# Shaping an antibody interface on 6-carboxy-5,6,7,8-tetrahydropterin synthase

A glutamate on a helix of 6-carboxy-5,6,7,8-tetrahydropterin synthase faces an isoleucine, an arginine and another glutamate, all from the heavy chain of a designed antibody Fv. Every structure and outcome here comes from computational prediction, not measurement.

Target: MKLGTIHYIDCAHFLPGHPKCGQMHGHTYKVEVVVEGENKDGMVIDFADMKRAVETILQEYDHKSLNDYLDYPSVENICELLQTRLKETLSFPFTVRVWEGDGKWAEL

Starting antibody: VH: EVKLEESGGGLVQPGGSMKLSCVASGFDSRNYIINWVRQSPEKGLEWVAEISVLSDSDVTYYAESVKGRFTISSDKSKRSVYLQMNNLRAEDTGIYFCSLRDNGYDYWGQGTLVTVSS VL: QAVVTQESALTTSPGETVTLTCRSSTGAVAAAFPANWVQEKPDHLFTGLIGGMNKRNPGVPARFSGSLIGDKAALTITGAQTDDEAIYFCALRYPGYWVFGGGTKLTVL

Folding the sequences together gives this model.
Amino acid sequence: MKLGTIHYIDCAHFLPGHPKCGQMHGHTYKVEVVVEGENKDGMVIDFADMKRAVETILQEYDHKSLNDYLDYPSVENICELLQTRLKETLSFPFTVRVWEGDGKWAEL
Amino acid sequence: EVKLEESGGGLVQPGGSMKLSCVASGFDSRNYIINWVRQSPEKGLEWVAEISVLSDSDVTYYAESVKGRFTISSDKSKRSVYLQMNNLRAEDTGIYFCSLRDNGYDYWGQGTLVTVSS
Amino acid sequence: QAVVTQESALTTSPGETVTLTCRSSTGAVAAAFPANWVQEKPDHLFTGLIGGMNKRNPGVPARFSGSLIGDKAALTITGAQTDDEAIYFCALRYPGYWVFGGGTKLTVL
Repeated sequence: MKLGTIHYIDCAHFLPGHPKCGQMHGHTYKVEVVVEGENKDGMVIDFADMKRAVETILQEYDHKSLNDYLDYPSVENICELLQTRLKETLSFPFTVRVWEGDGKWAEL
Repeated sequence: EVKLEESGGGLVQPGGSMKLSCVASGFDSRNYIINWVRQSPEKGLEWVAEISVLSDSDVTYYAESVKGRFTISSDKSKRSVYLQMNNLRAEDTGIYFCSLRDNGYDYWGQGTLVTVSS
Repeated sequence: QAVVTQESALTTSPGETVTLTCRSSTGAVAAAFPANWVQEKPDHLFTGLIGGMNKRNPGVPARFSGSLIGDKAALTITGAQTDDEAIYFCALRYPGYWVFGGGTKLTVL
């Protein structure tokens, strides 16, 4: 059984040396987290607990410059950062997908 | 079979420098988290620094007591993490452990002793 | 900066259930806080027990469990054994840093 939550964070970033994205600019990132677990007595995980676990990690980056955390805050590197941090909070196997705009995403 | 081995400790004078190494083996994850934690009789366990070892960039955090003096870094090809300690003080004396946090599991090395004394 | 508080010492007997607690100065310990439990035995031998509040490390006996009890993180040993005599530390993760508790010395008599 899979359960998913969707979250949004607003971040600034720039990609050093990139011809288009080399200056500080803002994005709203959509973060999709999907846990996989057994349905025991009608529940895999309480959605409130799942949402709190994910939001506790995401709040560190919300309304921040991602360049304070990553030398090159591409969607790939943001996804790896979030996945690595979420592994410490979520007790279930999970995937995370990070969207930059409507057409670009990375997933782990 | 996860193994962590710290090295590089010893005796150093106040104001001196030292570099610790942590070699991690026996796990398959490409991305992982290493922490340095120190133990002293006066303060017990004290978190020192953290590194998230990622494919392209690393993410680092430091305890307030060591900011500006200590630098944590990685060598991904050797699965090694380093702690460069500068401007050492007597209160930095202790046993330094690296710990691996991987997939929610927490593994510890056996520690390396750092003594800062004149 | 936050302070993490543990009982300084507890005494139990073989076969008994004992619960160690871990309190944050910033308020309730939520299930979302990564709460790690680590055991120290003589000659500074540290063994990770519980991560992510309730995830038991491989090879850790099932008598060890992590939970949230009220506003605290808890480590419960169900059916304590004499070789469970050790010092138990909890660590709480805050945004950008970790704080260790002072450790609980567990005596098993």

That target glutamate is Glu88. Heavy CDR2 meets the same helix at Asn77, Glu80, Leu81 and Thr84, while light CDR1 rests on another at Arg52 and Thr56. Numbering is sequential along each chain. Antibody residues are marked heavy or light, and unmarked residues are the target's. Each round starts from the best design so far.

## Light CDR1 near Thr56 and Thr89

In round 1, heavy N103D + light P34I is predicted to bind tighter than the start. Light Pro34 only grazes Glu88 and Thr89, whereas isoleucine packs against Thr56 and Thr89, plausibly matching their methyl groups. Heavy 103 skims Lys87 as either residue, and heavy Tyr61 loses its packing on Glu60. The new isoleucine contacts suggest a cause without isolating it. Both swaps carry forward.

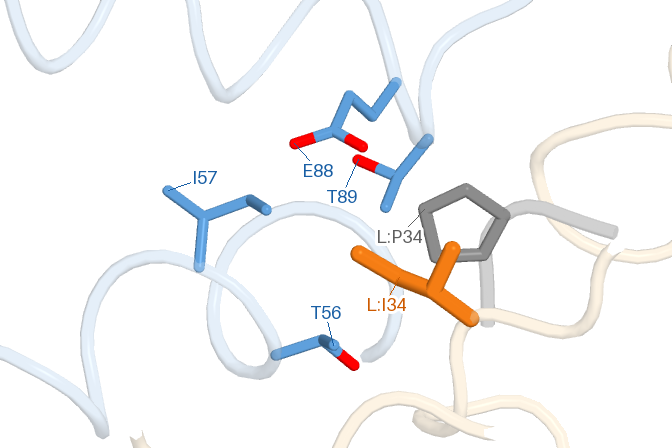
Light P34I beside Thr56, Ile57, Glu88 and Thr89, with the old side chain gray, the new one orange and target residues blue. The close-ups each come from a single predicted structure, whose polar contacts are dashed; the discussion ignores those that don't recur across predictions.

With heavy D103N + light I34Y in round 2, the modelled complex is far looser than with the best design so far. No reliable binding arrangement emerges. Since the starting design accommodates heavy Asn103, suspicion falls on the tyrosine, whose ring may not fit where isoleucine meets the threonines.

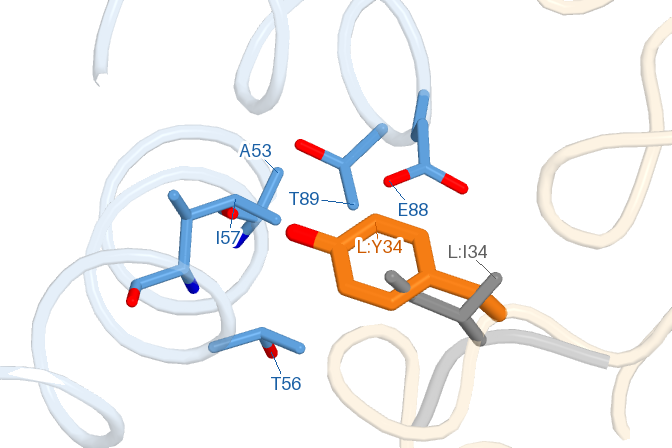
Light I34Y, overlaid on the earlier pose, near Ala53, Thr56, Ile57, Glu88 and Thr89.

## Around Glu88

Predicted affinity after round 3, heavy S57L + heavy R101S + light G96S, turns out lower. Heavy 57 goes from a glancing contact to packing on Leu70, but heavy Ser101 cannot replace the arginine's salt bridge to Glu88. Light 96 loses its faint touch on Glu60, and the hydrogen bond between heavy Tyr61 and target Tyr61 disappears. The polar losses may outweigh the added packing.

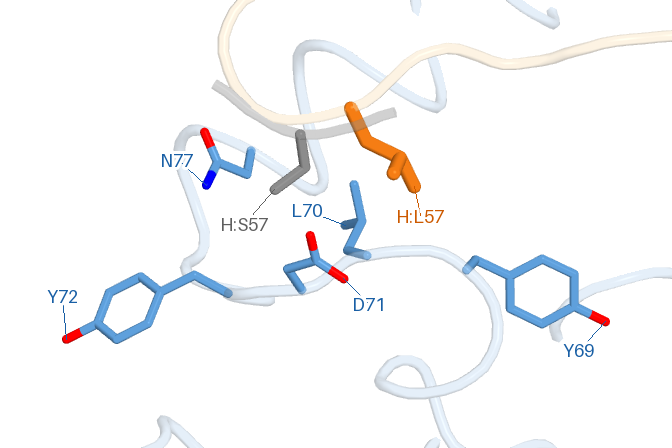
Heavy S57L beside Tyr69, Leu70, Asp71, Tyr72 and Asn77.

For round 4, heavy E50I + heavy R101Y + light A32V, the prediction is a loss of affinity. The salt bridges from heavy Glu50 to Arg85 and heavy Arg101 to Glu88 both vanish, and the antibody shifts. Light 32 trades a backbone hydrogen bond to Thr56 for packing on Ile45, Asp49, Met50 and Ala53 and hydrogen bonds to Ser91. These new contacts apparently do not compensate.

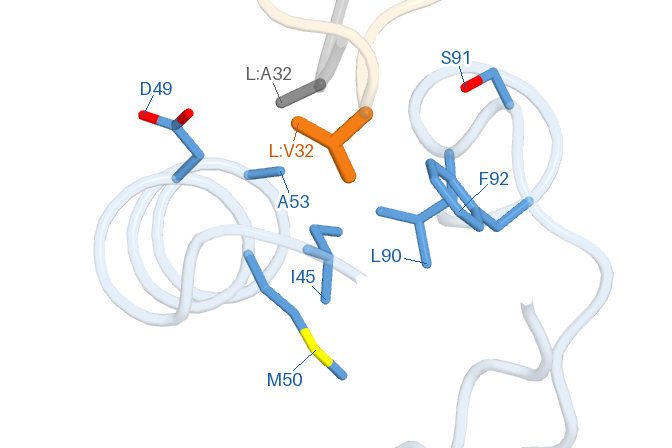
Light A32V, with the old binder overlaid on the new pose, near Ile45, Asp49, Met50, Ala53 and Ser91.

## The helix face at Asn77 and Glu80

After round 5, heavy L54V + heavy D56K + light G52H, the antibody is expected to bind far more loosely. Beforehand, heavy Leu54 packs against Glu80, Leu81 and Thr84, heavy Asp56 hydrogen-bonds to Asn77, and light Gly52 lies just beside Glu88. The variant has no dependable pose, so the contacts cannot show which swap is responsible.

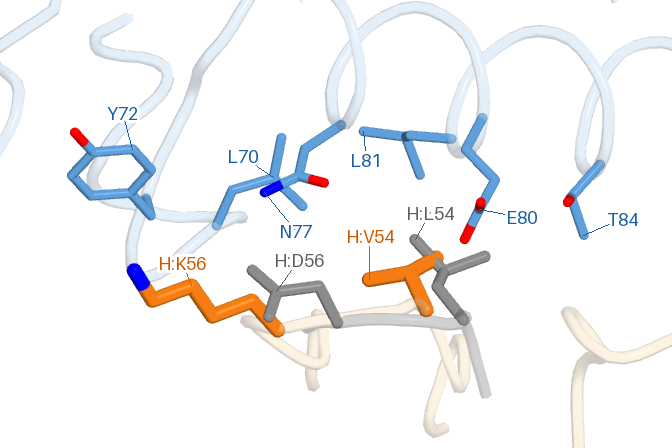
Heavy D56K + heavy L54V, overlaid on the earlier pose, near Asn77, Glu80, Leu81 and Thr84.

The round 6 variant, heavy N31Y + heavy D56S + light I34G, is predicted to bind more weakly. Heavy Asn31 packs on Glu80 and Thr84; tyrosine keeps only Glu80 but adds a hydrogen bond to it. Heavy Ser56 preserves the bond to Asn77. Light Gly34 gives up the packing on both threonines, a plausible cost. Among the residues tried there, isoleucine seems to offer reach without excess bulk.

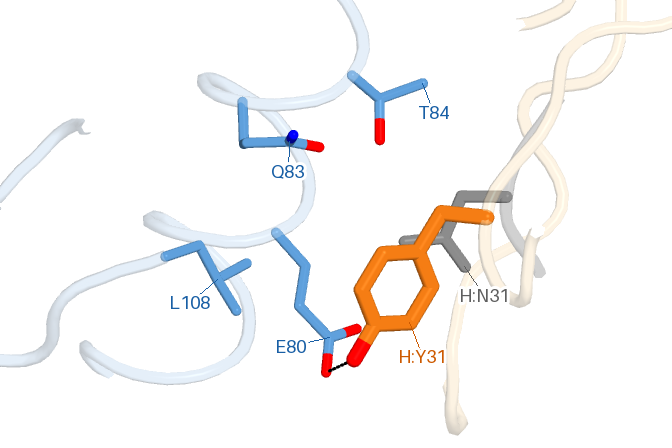
Heavy N31Y beside Glu80, Gln83, Thr84 and Leu108.

## Heavy 52 and light CDR1

With heavy S52I + light A32G + light F33T in round 7, the modelled complex is far tighter. Heavy Ser52 scarcely reaches Arg85, but isoleucine packs against Leu81, Thr84 and Arg85, probably using the nonpolar stretch of the arginine side chain. Light 32 loses its backbone hydrogen bond to Thr56, while light 33 only brushes Thr56 before and after.

Elsewhere, heavy Ser57 gains a hydrogen bond to the Asp71 backbone, light Asn54 gains one to Ser91, and heavy Tyr61 packs on Glu60 again. Heavy Leu54 releases Thr84, and light Ile34 releases Thr89. Better packing and a trimmer light loop may both help. All three swaps carry forward.

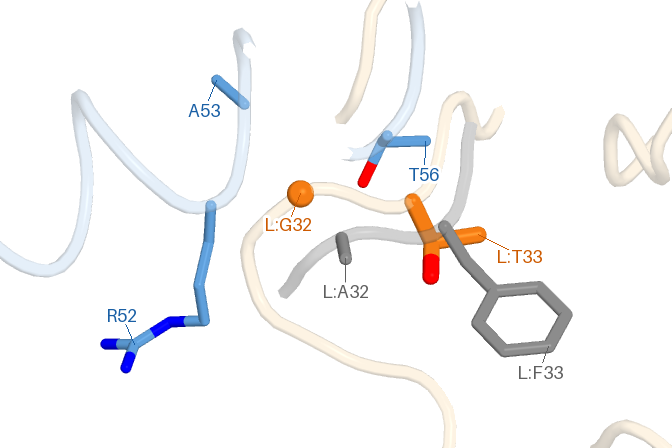
Light A32G + light F33T beside Arg52, Ala53 and Thr56.

Computed affinity following round 8, heavy I52Y + light G32Y, is far lower. Heavy Tyr52 retains Thr84 and Arg85 but loses Leu81. Light Tyr32 packs on Arg52 and Ala53, which glycine only skims, and makes a backbone hydrogen bond to Thr89. However, light Asn54 loses Ser91, and light Arg93 loses a salt bridge to Glu60. The rings may keep the surfaces from settling together.

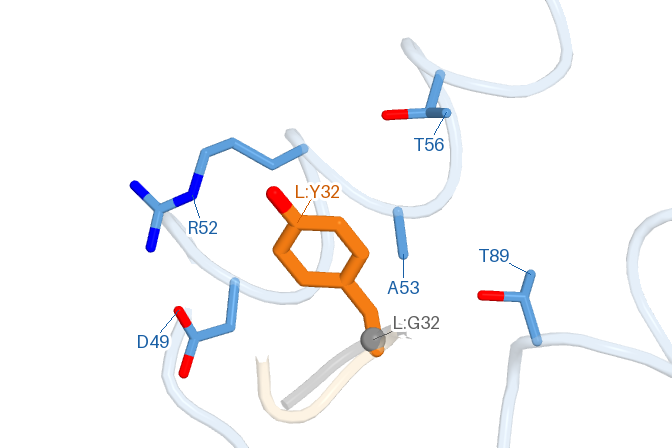
Light G32Y, with the old binder overlaid on the new pose, near Asp49, Arg52, Ala53, Thr56 and Thr89.

## The tip of heavy CDR2

For round 9, heavy Y32H + heavy L54G + light G96S, the prediction is a large loss of affinity. Heavy 32 and light 96 keep their marginal contacts with Thr84 and Glu60, respectively. Heavy Gly54 gives up the leucine's packing on Glu80 and Leu81, and the hydrogen bonds from heavy Asn31 to Glu80 and heavy Ser57 to Asp71 also go. The leucine may help seat both loops.

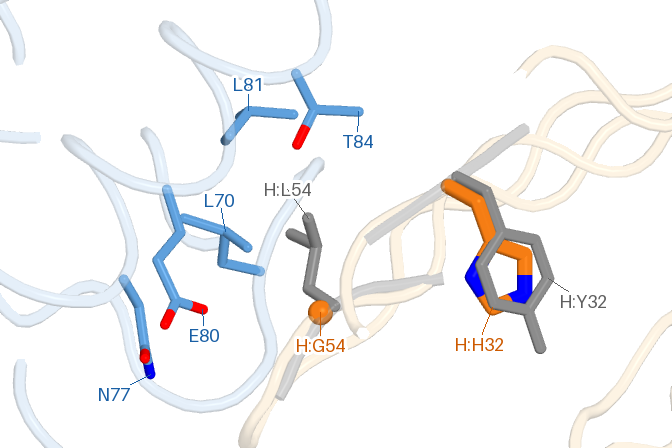
Heavy L54G + heavy Y32H near Leu70, Asn77, Glu80, Leu81 and Thr84.

After round 10, heavy D56S + heavy D106N + light A30T, the antibody is expected to bind about as before. Heavy Ser56 again hydrogen-bonds to Asn77, suggesting that a small polar group suffices without a charge. Heavy 106 stays clear of the target. Light 30 newly packs on Arg52, amid gains and losses of packing elsewhere. The round 7 design stays.

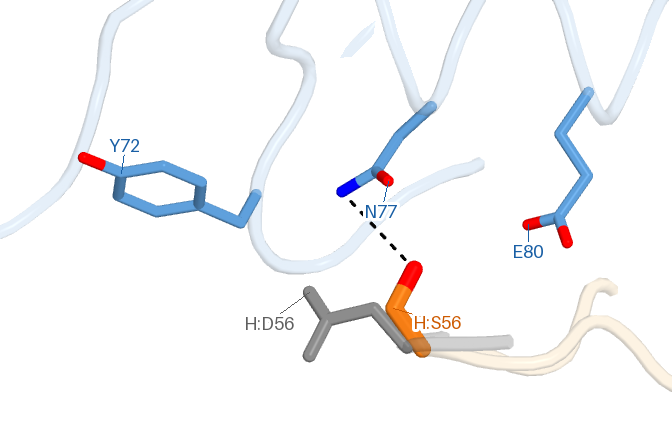
Heavy D56S beside Tyr72, Asn77 and Glu80.

## The light-chain rim

The round 11 variant, light A30T + light A35V, is predicted to bind about the same as the best design so far, and is not kept. Neither position makes lasting target contact before or after, so the touch between light Thr30 and Arg52 in round 10 looks incidental.

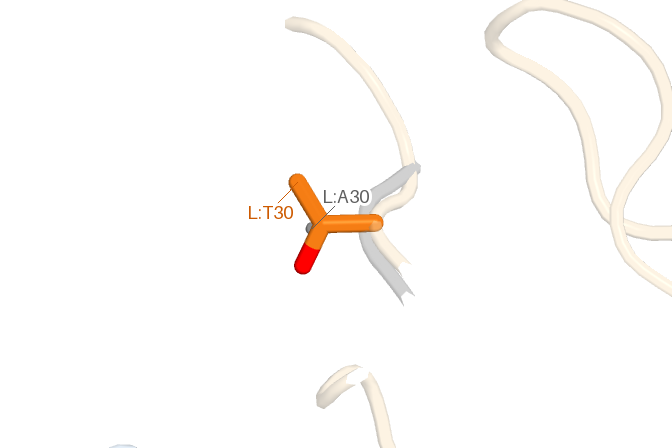
Light A30T, with no target residue close enough to draw.

With light N54T + light P95E in round 12, the modelled complex is about equally tight. Light Thr54 loses the hydrogen bond to Ser91, while light Glu95 packs against Glu60, which proline only grazes. The bonds from heavy Asn31 to Glu80 and heavy Ser57 to Asp71 also lapse. The contacts do not explain the tie, but these bonds appear dispensable here. Neither swap is kept.

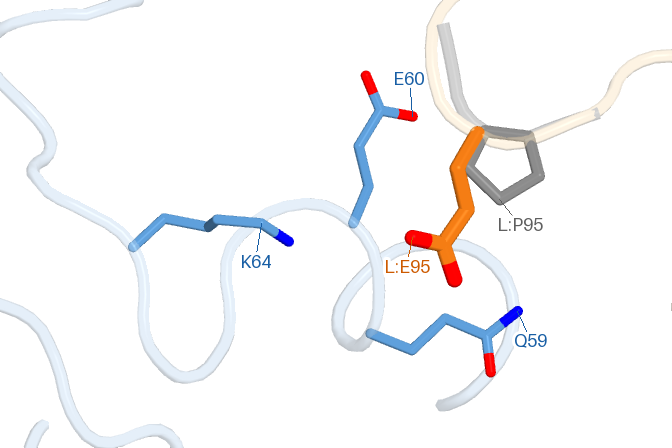
Light P95E beside Gln59, Glu60 and Lys64.

## The Leu70 loop and the neighboring helix

Predicted affinity following round 13, heavy S57T + heavy R101S + heavy D103L, is lower. Heavy Thr57 loses the serine's packing on Leu70 and its bond to the Asp71 backbone. Heavy Ser101 again forfeits the Glu88 salt bridge, and light Asn54 loses Ser91. Heavy Leu103 now packs against Lys87, apparently too little in return.

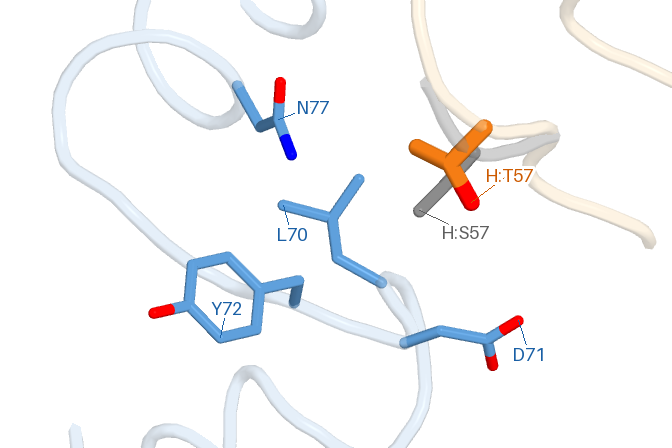
Heavy S57T beside Leu70, Asp71, Tyr72 and Asn77.

For round 14, heavy N31L + heavy D58L + light G52H, the prediction is a loss of affinity. Heavy Leu31 replaces a hydrogen bond to Glu80 with packing, and heavy 58 stays marginal to Tyr69. Light His52 packs on Glu88 and Thr89 and hydrogen-bonds to their backbone, where glycine hardly makes contact. Heavy Arg30 gains a salt bridge to Glu80. Yet heavy CDR2 loses contacts with Leu70, Asn77 and Leu81, which may matter more.

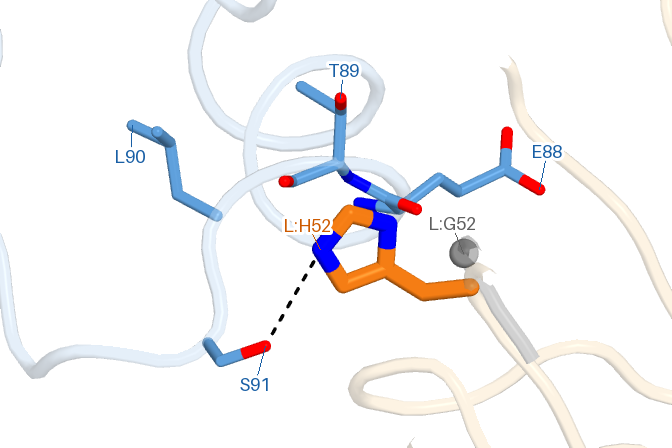
Light G52H beside Glu88, Thr89, Leu90 and Ser91.

After round 15, heavy L54K + heavy V59A + heavy R101H, the antibody is expected to bind more loosely. Heavy Lys54 keeps the packing on Glu80 and Leu81 and adds Asn77. Heavy Ala59 largely withdraws from Tyr69, Leu70 and Leu81, which valine covers. Heavy His101 meets Glu88 with packing and a hydrogen bond in place of the salt bridge. Lost nonpolar cover and weaker charge pairing are both plausible causes.

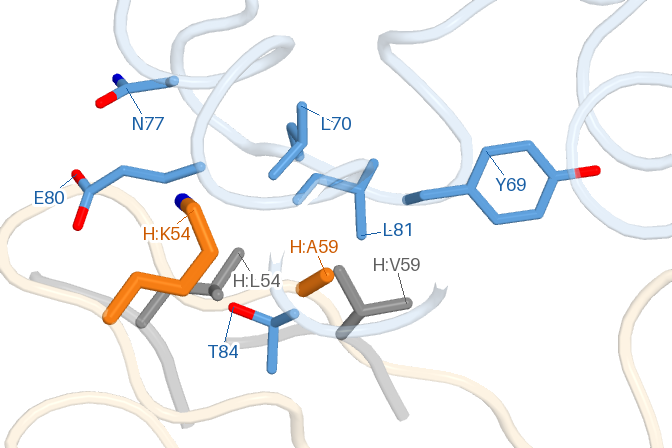
Heavy L54K + heavy V59A near Tyr69, Leu70, Asn77, Glu80, Leu81 and Thr84.

## What the target wants from a binder

The best design overall comes from round 7 and is predicted to bind far more tightly than the start. It carries heavy S52I + heavy N103D + light A32G + light F33T + light P34I.

Final antibody: VH: EVKLEESGGGLVQPGGSMKLSCVASGFDSRNYIINWVRQSPEKGLEWVAEIIVLSDSDVTYYAESVKGRFTISSDKSKRSVYLQMNNLRAEDTGIYFCSLRDDGYDYWGQGTLVTVSS VL: QAVVTQESALTTSPGETVTLTCRSSTGAVAAGTIANWVQEKPDHLFTGLIGGMNKRNPGVPARFSGSLIGDKAALTITGAQTDDEAIYFCALRYPGYWVFGGGTKLTVL

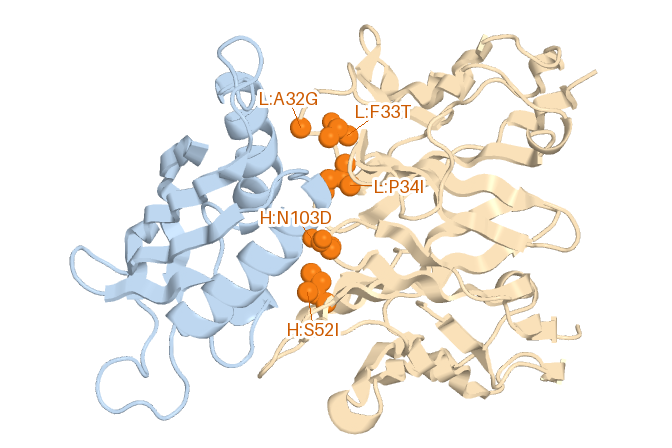
The whole final complex, with the target pale blue, the binder pale orange and side chains that differ from the start as orange spheres.

The predictions favor medium-sized aliphatic side chains over the patch formed by Tyr69, Leu70, Leu81, Thr84 and Arg85, supplied by heavy Ile52, Leu54 and Val59. Heavy Ile33 and light Ile34 extend this cover to Glu88.

Around that patch, they favor small polar partners: heavy Asn31 and Ser55 for Glu80, aspartate or serine at heavy 56 for Asn77, and heavy Ser57 for the Asp71 backbone. Glu60 pairs with heavy Tyr61 and light Arg93, and Glu88 with heavy Arg101. Every variant replacing heavy Arg101 has lower predicted affinity, though each includes other swaps.

The models favor a compact light CDR1 and argue against tyrosine at light 32, light 34 or heavy 52, and against shortening heavy 54 or 59. They give little reason to add contacts at the rim, especially at the expense of heavy CDR2's fit around Leu81.